Biochemist: What surface does the binder cover?

Structural biologist: A hydrophobic helical patch and neighbouring, more polar loops on a HAD-IB family hydrolase from Desulfobulbales. All structures and binding outcomes here are computed, not measured.

Biochemist: The target is: MNLALFDFDGTISNRDSFVLFSRYLNPQKFMLATIALSPRIGGYLCGWYANYRLKEDFLGRLYGGRTRAEVDQKASAFCKDVLPTIVRGPALARIRAHQEEGDTVVVVSATPRLVLEPWCRTMGLDIIATELEVDEQLRLTGKIHGLNCWGEEKVVRISARFDLKSYDQISAYGDSKGDLPMLRLAGSGRSHFKPFRQQ

The starting nanobody, numbered sequentially rather than by an antibody scheme, is: EVQLVESGGGLVQPGGSLRLSCAASDYLRGALYMGWYRQAPGKGREFVAAIFLLDLLVYADSVKGRFTISRDNSKNTVYLQMNSLRAEDTAVYYCAAQRSLDDPDTYWGQGTQVTVSS

Modelled complex:
């Protein structure tokens, strides 16, 4: 039995699903948030602001105060109507090949779980992803719960959920620096950097 | 390997025009942030113009109305059209990009020289 690990954005998809979903959720508020955060983005390009602070500011403006149920409903619709249009054909074929071989297939993503989970459920995939904080009234706070699922945190989360030694082989698929730690989990010849881009 | 390659610099007289190009490698296709910075001799690097999230265009006050940033997604290239050039626009112009909200790295090109002189 083997384990197959897939980054989503840029690997399975050809676009950023978190940005697309954020616009889908509320296009007008998305535009206002983008304008309001533009000075900080400029500072980020100069190397002075951390990504996660910019990401949490964005989350707070767009997601803060919304009920989990409201966002889940939108995510289900997004996964039906929008997400399939950005998924790469070759990535789907590779996922199905792993499933036909009886492999455990896991999406490991910095995109919040709530955005991708309906699609993963439909595809029969496990998911490890960034978690959003929810308050006692079942509203999103706009903050990340725990750490962003990026870089070394991917390995921490994968290792906490799966007994890696119990698998005969590990395959990994990614396309960014945030995937390098996950890619190093793969066996010889099973680490795939930028595998689906030419389609 | 991640690359940004600038071109289009050169020598031009005051009031003239140049168009800079920044060709990005496929890793940066669909990057959420791409922009231009410049560095004059003896000075720090300064912001010129950027495209980010959903094509929002931002310009430094010193270049508003004279410079226009644009993007051709099919060529994965960003342009800086520079009109009404002045002596104070003389600098090395660098292209910069950030791939996503999660990637802490900023990617830089090698720079292209723009000289505005009589």
């Amino acid at each position: 039995m083997n384990l197959a690990l897939f980054d989503f954005d840029g690997t399975i998809s050809n676009r950023d699903s978190f940005v697309l979903f954020s616009r889908y959720l509320n296009p007008q508020k998305f535009m206002l948030a983008t304008i309001a955060l533009s000075p900080r983005i400029g500072g980020y390009l100069c190397g002075w602001y951390a990504n996660y602070r910019l990401k949490e500011d964005f989350l707070g403006r767009l997601y803060g105060g919304r009920t989990r149920a409201e966002v889940d409903q939108k995510a289900s619709a997004f996964c039906k109507d929008v997400l399939p249009t950005i998924v790469r054909g070759p990535a789907l074929a590779r996922i199905r090949a792993h499933q036909e071989e009886g492999d455990t297939v896991v999406v490991v993503s910095a995109t919040p779980r709530l955005v991708l989970e309906p699609w993963c459920r439909t595809m029969g995939l496990d998911i490890i992803a960034t978690e959003l904080e929810v308050d006692e009234q079942l509203r999103l706070t706009g903050k990340i719960h725990g750490l962003n699922c990026w870089g070394e945190e991917k390995v921490v989360r994968i290792s906490a959920r799966f007994d890696l030694k119990s698998y005969d082989q590990i395959s990994a698929y990614g396309d960014s620096k945030g995937d390098l730690p996950m890619l190093r989990l793969a066996g010889s010849g099973r680490s795939h950097f930028k595998p689906f881009r030419q389609q | 390997e991640v690359q940004l390659v600038e071109s289009g610099g050169g020598l031009v007289q005051p009031g003239g025009s140049l168009r800079l190009s920044c060709a990005a490698s496929d890793y940066l296709r669909g990057a959420l942030y791409m922009g231009w910075y410049r560095q004059a001799p003896g000075k720090g690097r300064e912001f010129v113009a950027a495209i980010f999230l959903l094509d929002l265009l931002v310009y430094a006050d010193s270049v508003k109305g004279r410079f226009t940033i644009s993007r051709d997604n099919s060529k994965n290239t960003v342009y800086l059209q520079m009109n009404s050039l002045r002596a104070e626009d003389t600098a090395v112009y660098y292209c910069a990009a950030q791939r996503s909200l999660d990637d802490p790295d900023t990617y830089w090109g090698q720079g292209t020289q723009v000289t505005v002189s009589s």

What verdict would you give A97L with D102E?

Structural biologist: Unfavourable; predicted binding goes down. In CDR3, A97 grazes target L45, while D102 makes a salt bridge with target K55. The variant cannot be placed reliably, so contacts don't explain the loss.

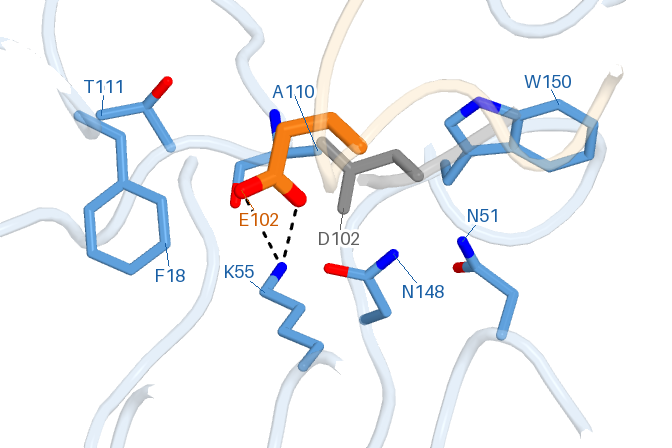
D102E near target K55 and W150, with the old side chain gray, the new orange and target residues blue. These views use one predicted model apiece and draw its polar contacts as dashes; the description keeps to bonds found in a majority of the models.

Biochemist: Should D102I bind worse than the starting design?

Structural biologist: No, it is predicted to bind better, and becomes the incumbent, the design we build on. The pose shifts, and isoleucine trades the salt bridge for packing against target F18, K55 and A110. This pocket seems to prefer a hydrophobic occupant.

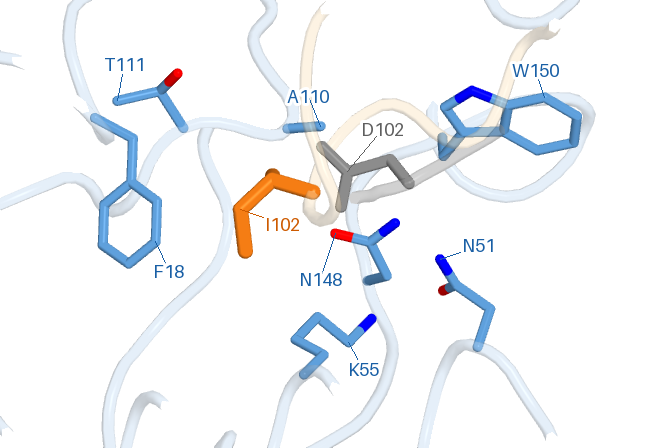
D102I beside target F18, K55 and A110.

Biochemist: How's binding affected by R29L with D55G?

Structural biologist: Negatively, in the prediction. In CDR1, leucine relieves a like-charge pairing with target R15 but loses most of the packing there. CDR2 position 55 has no lasting contact either way, though glycine might loosen the loop. Either swap could be responsible.

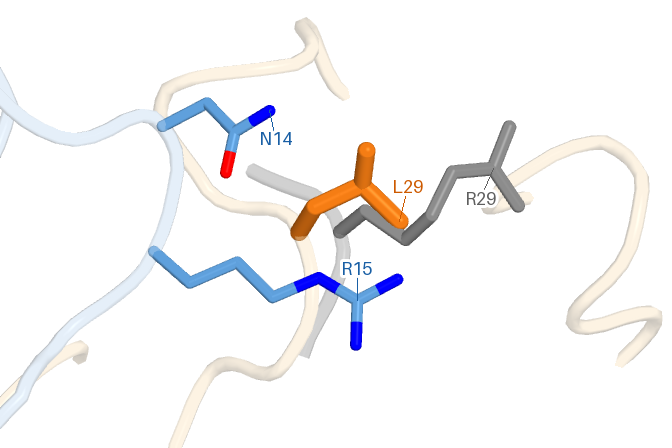
R29L beside target N14 and R15.

Biochemist: Say we engineer in Y27T and D105F. Gain, loss, or no real change?

Structural biologist: A predicted gain, and both carry forward. In CDR1, threonine keeps tyrosine's contact with target R197 but gives up G10 and D175. In CDR3, phenylalanine loses aspartate's hydrogen bond to target K177 yet still lies against it, perhaps suiting lysine's hydrocarbon stem. Binder D26 and R99 gain salt bridges too. Neither swap earns the credit alone.

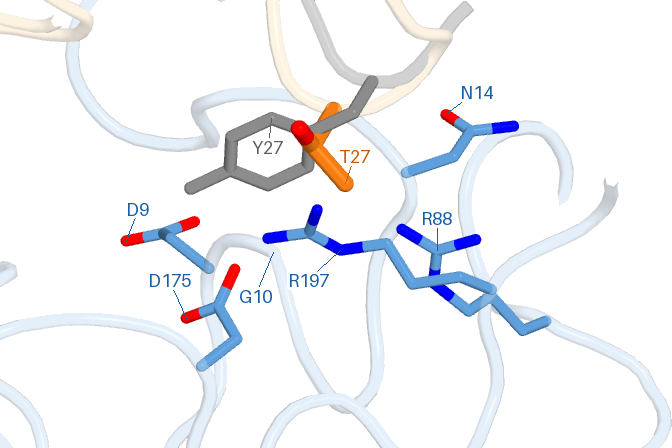
Y27T near target G10, D175 and R197.

Biochemist: What's your verdict on F52G?

Structural biologist: Very unfavourable; computed binding falls sharply. F52 in CDR2 rests against target I41 and F58. Glycine removes that ring, probably emptying a hydrophobic contact, and no dependable pose emerges.

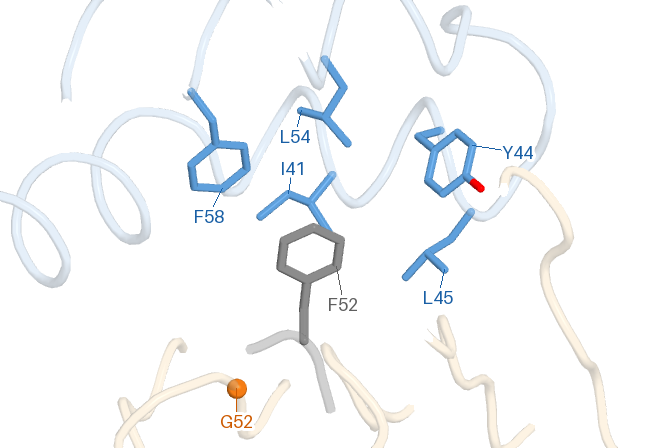
F52G near target I41 and F58.

Biochemist: Should Y33D with F52L bind worse than the incumbent?

Structural biologist: Yes, it is expected to be far worse. Y33 in CDR1 covers target L45, close to F52's patch. Adding charge and shrinking a side chain plausibly both hurt on this greasy surface, but the variant's placement is uncertain.

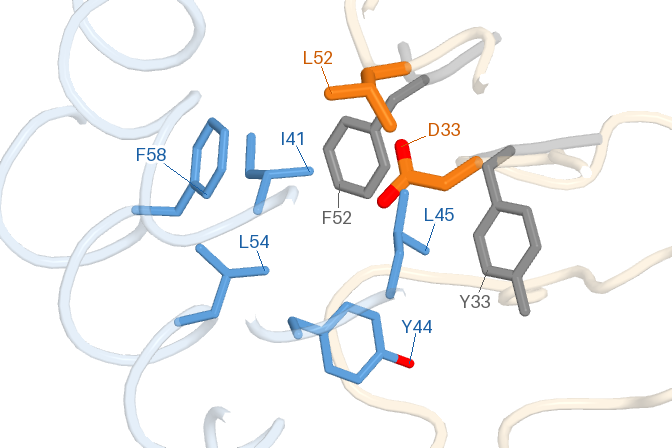
F52L and Y33D near target I41, L45 and F58.

Biochemist: How does I102T affect binding?

Structural biologist: Negatively, as modelled. The incumbent's isoleucine reaches target F18, A110, P112 and T130. Threonine keeps the first two and adds a hydrogen bond to the A110 backbone, which apparently cannot repay the lost packing.

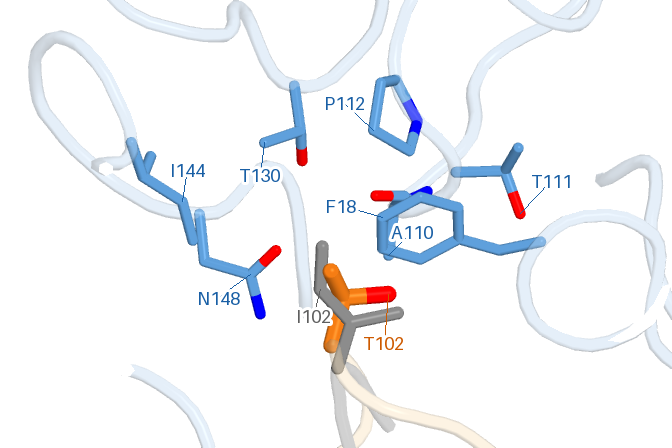
I102T among target F18, A110, P112 and T130.

Biochemist: Say we introduce L101V. Gain, loss, or no real change?

Structural biologist: A predicted loss. This CDR3 leucine nestles against target Y44, L54, K55 and F58; valine retains only K55. Hydrophobicity seems insufficient without leucine's reach.

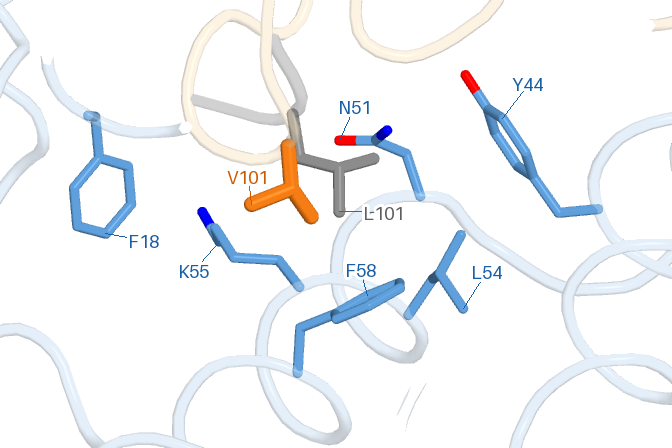
L101V among target Y44, L54, K55 and F58.

Biochemist: Your verdict on V58K with I102Y?

Structural biologist: Strongly unfavourable; predicted binding drops a long way. In CDR2, lysine abandons valine's packing against target L45 and only brushes S38 and P39. Tyrosine keeps isoleucine's contacts and adds target L59. The lost L45 contact is a plausible cause, but tyrosine may also crowd its pocket.

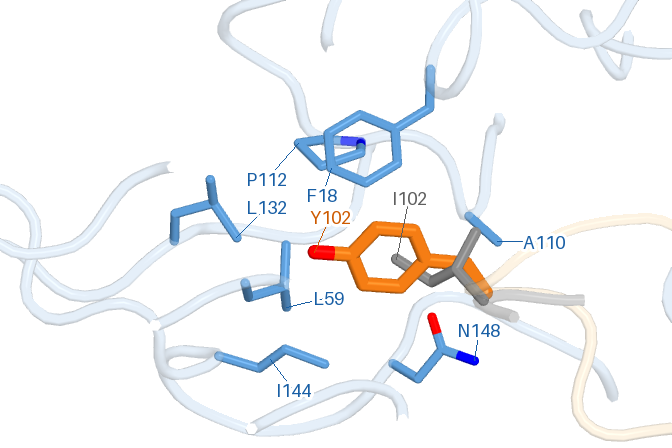
I102Y among target F18, L59, A110 and P112.

Biochemist: Should F52D with S100D bind worse than the incumbent?

Structural biologist: Yes, far worse by prediction, with no trustworthy pose. Judging from the incumbent, one aspartate would face hydrophobic target I41 and F58. The other replaces a CDR3 serine hydrogen-bonded to target D16, inviting repulsion between acids.

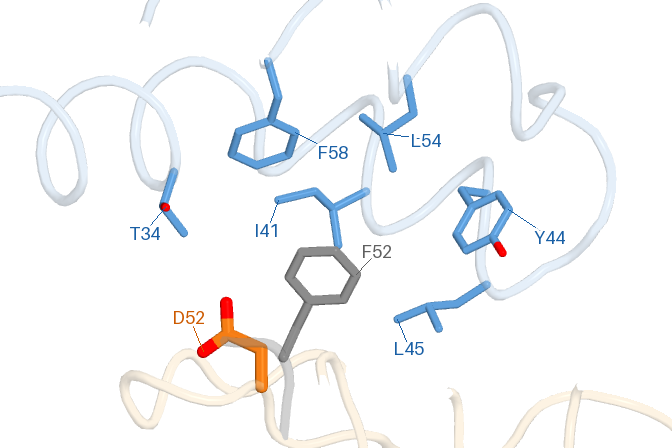
F52D, laid onto the earlier design's pose, near target I41 and F58.

Biochemist: How's binding affected by F52H with F105D?

Structural biologist: Negatively, the model says. The pose shifts, and histidine leaves target I41 and F58 to hydrogen-bond with T34. Position 105 moves from target K177 to W150. Both swaps put polar groups in place of nonpolar rings, and the new contacts seem not to compensate.

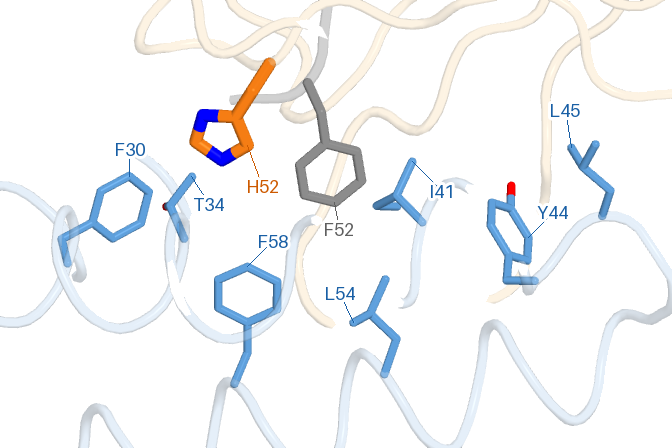
F52H near target T34, I41 and F58.

Biochemist: Suppose we make R99L and I102S. Gain, loss, or no real change?

Structural biologist: A computed loss. In CDR3, leucine forfeits arginine's salt bridge to target D175 and hydrogen bond to the D9 backbone. Serine keeps the backbone hydrogen bond to target N148 but none of isoleucine's packing. Either could matter.

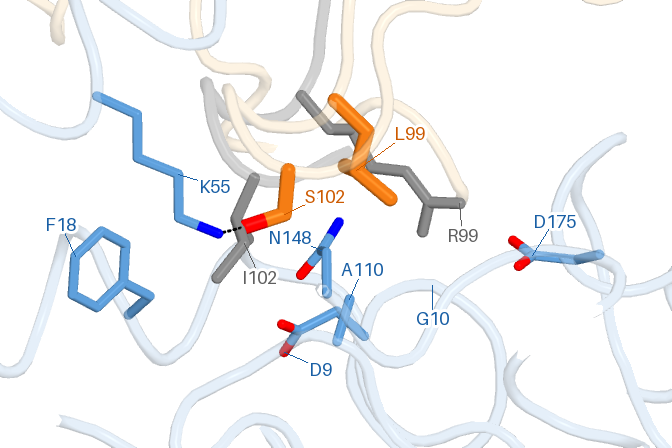
I102S and R99L near target D9, F18, N148 and D175.

Biochemist: What verdict does F105E with Y107A get?

Structural biologist: Unfavourable; modelled binding goes down. Glutamate stays against target K177 and adds hydrogen bonds to its backbone and to S176. Alanine removes a CDR3 tyrosine that only skims target D175 and S176. Those contacts don't readily explain the decline, though binder L101 also loses its hold on target N51 and L54.

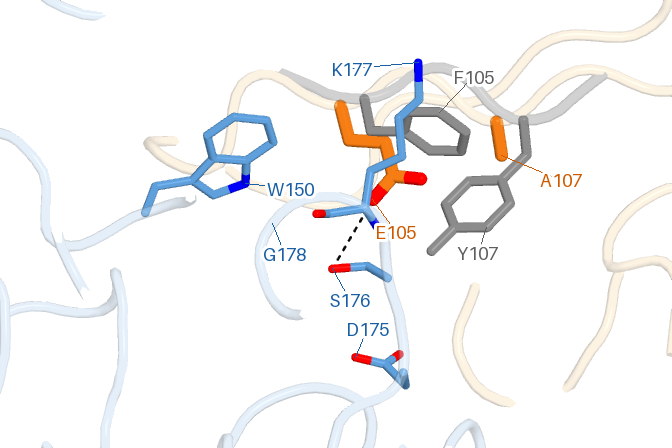
F105E and Y107A near target D175, S176 and K177.

Biochemist: Should R29P with I102M bind worse than the incumbent?

Structural biologist: No, it is predicted to bind better, so both are kept. Proline preserves packing against target R15 without the like charge. Flexible methionine fits against target F18, K55, A110 and T130, giving up P112 but keeping the backbone bond to N148. Binder E1 and D26 also pick up target K194. The swaps' contributions can't be separated.

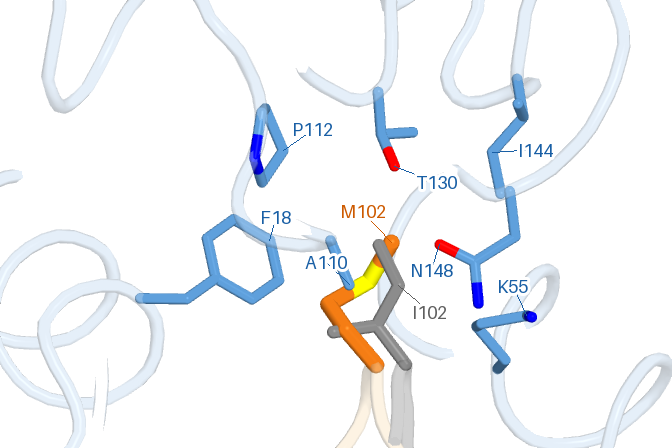
I102M among target F18, K55, A110 and T130.

Biochemist: How's binding affected by F52L alone?

Structural biologist: Negatively, by prediction. Leucine holds target I41 but loses F58, suggesting that spanning both takes the larger aromatic ring.

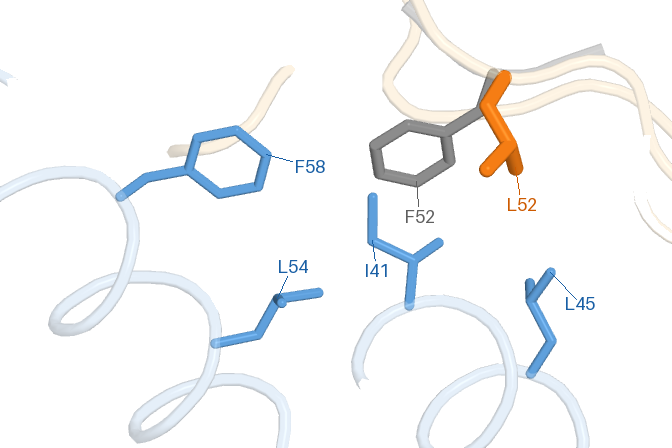
F52L near target I41 and F58.

Biochemist: Which design comes out best overall?

Structural biologist: The one carrying Y27T, R29P, D102M and D105F. It is predicted to bind far better than the start, with a confidently modelled interface.

Its sequence is: EVQLVESGGGLVQPGGSLRLSCAASDTLPGALYMGWYRQAPGKGREFVAAIFLLDLLVYADSVKGRFTISRDNSKNTVYLQMNSLRAEDTAVYYCAAQRSLMDPFTYWGQGTQVTVSS

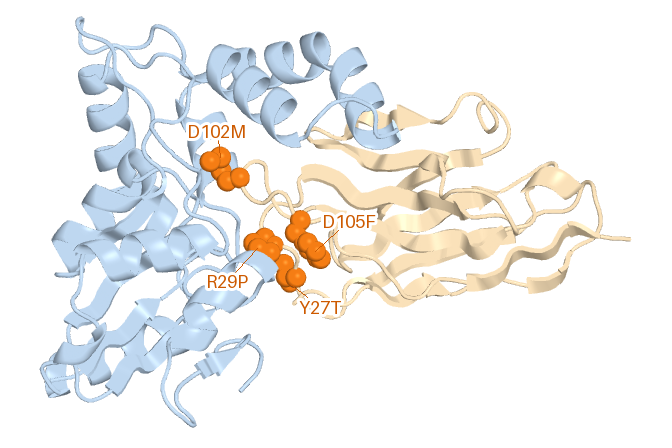
The whole final complex, target pale blue and binder pale orange, with side chains that differ from the start as orange spheres.

Biochemist: So what does this target want from a binder?

Structural biologist: The predictions favor hydrophobic side chains with enough reach: phenylalanine at binder position 52 across target I41 and F58, leucine at 101, and isoleucine or methionine at 102 beside target F18 and A110.

Less certainly, since the evidence comes from paired swaps, they favor binder Y33 and V58 over target L45, binder R99 paired with target D175, and binder F105 against target K177, along with T27 and P29 in CDR1.

They argue against shrinking 52 or 101, making 102 polar, or bringing charge onto the hydrophobic helical patch. At 102 especially, an extra hydrogen bond looks like a poor trade for nonpolar packing.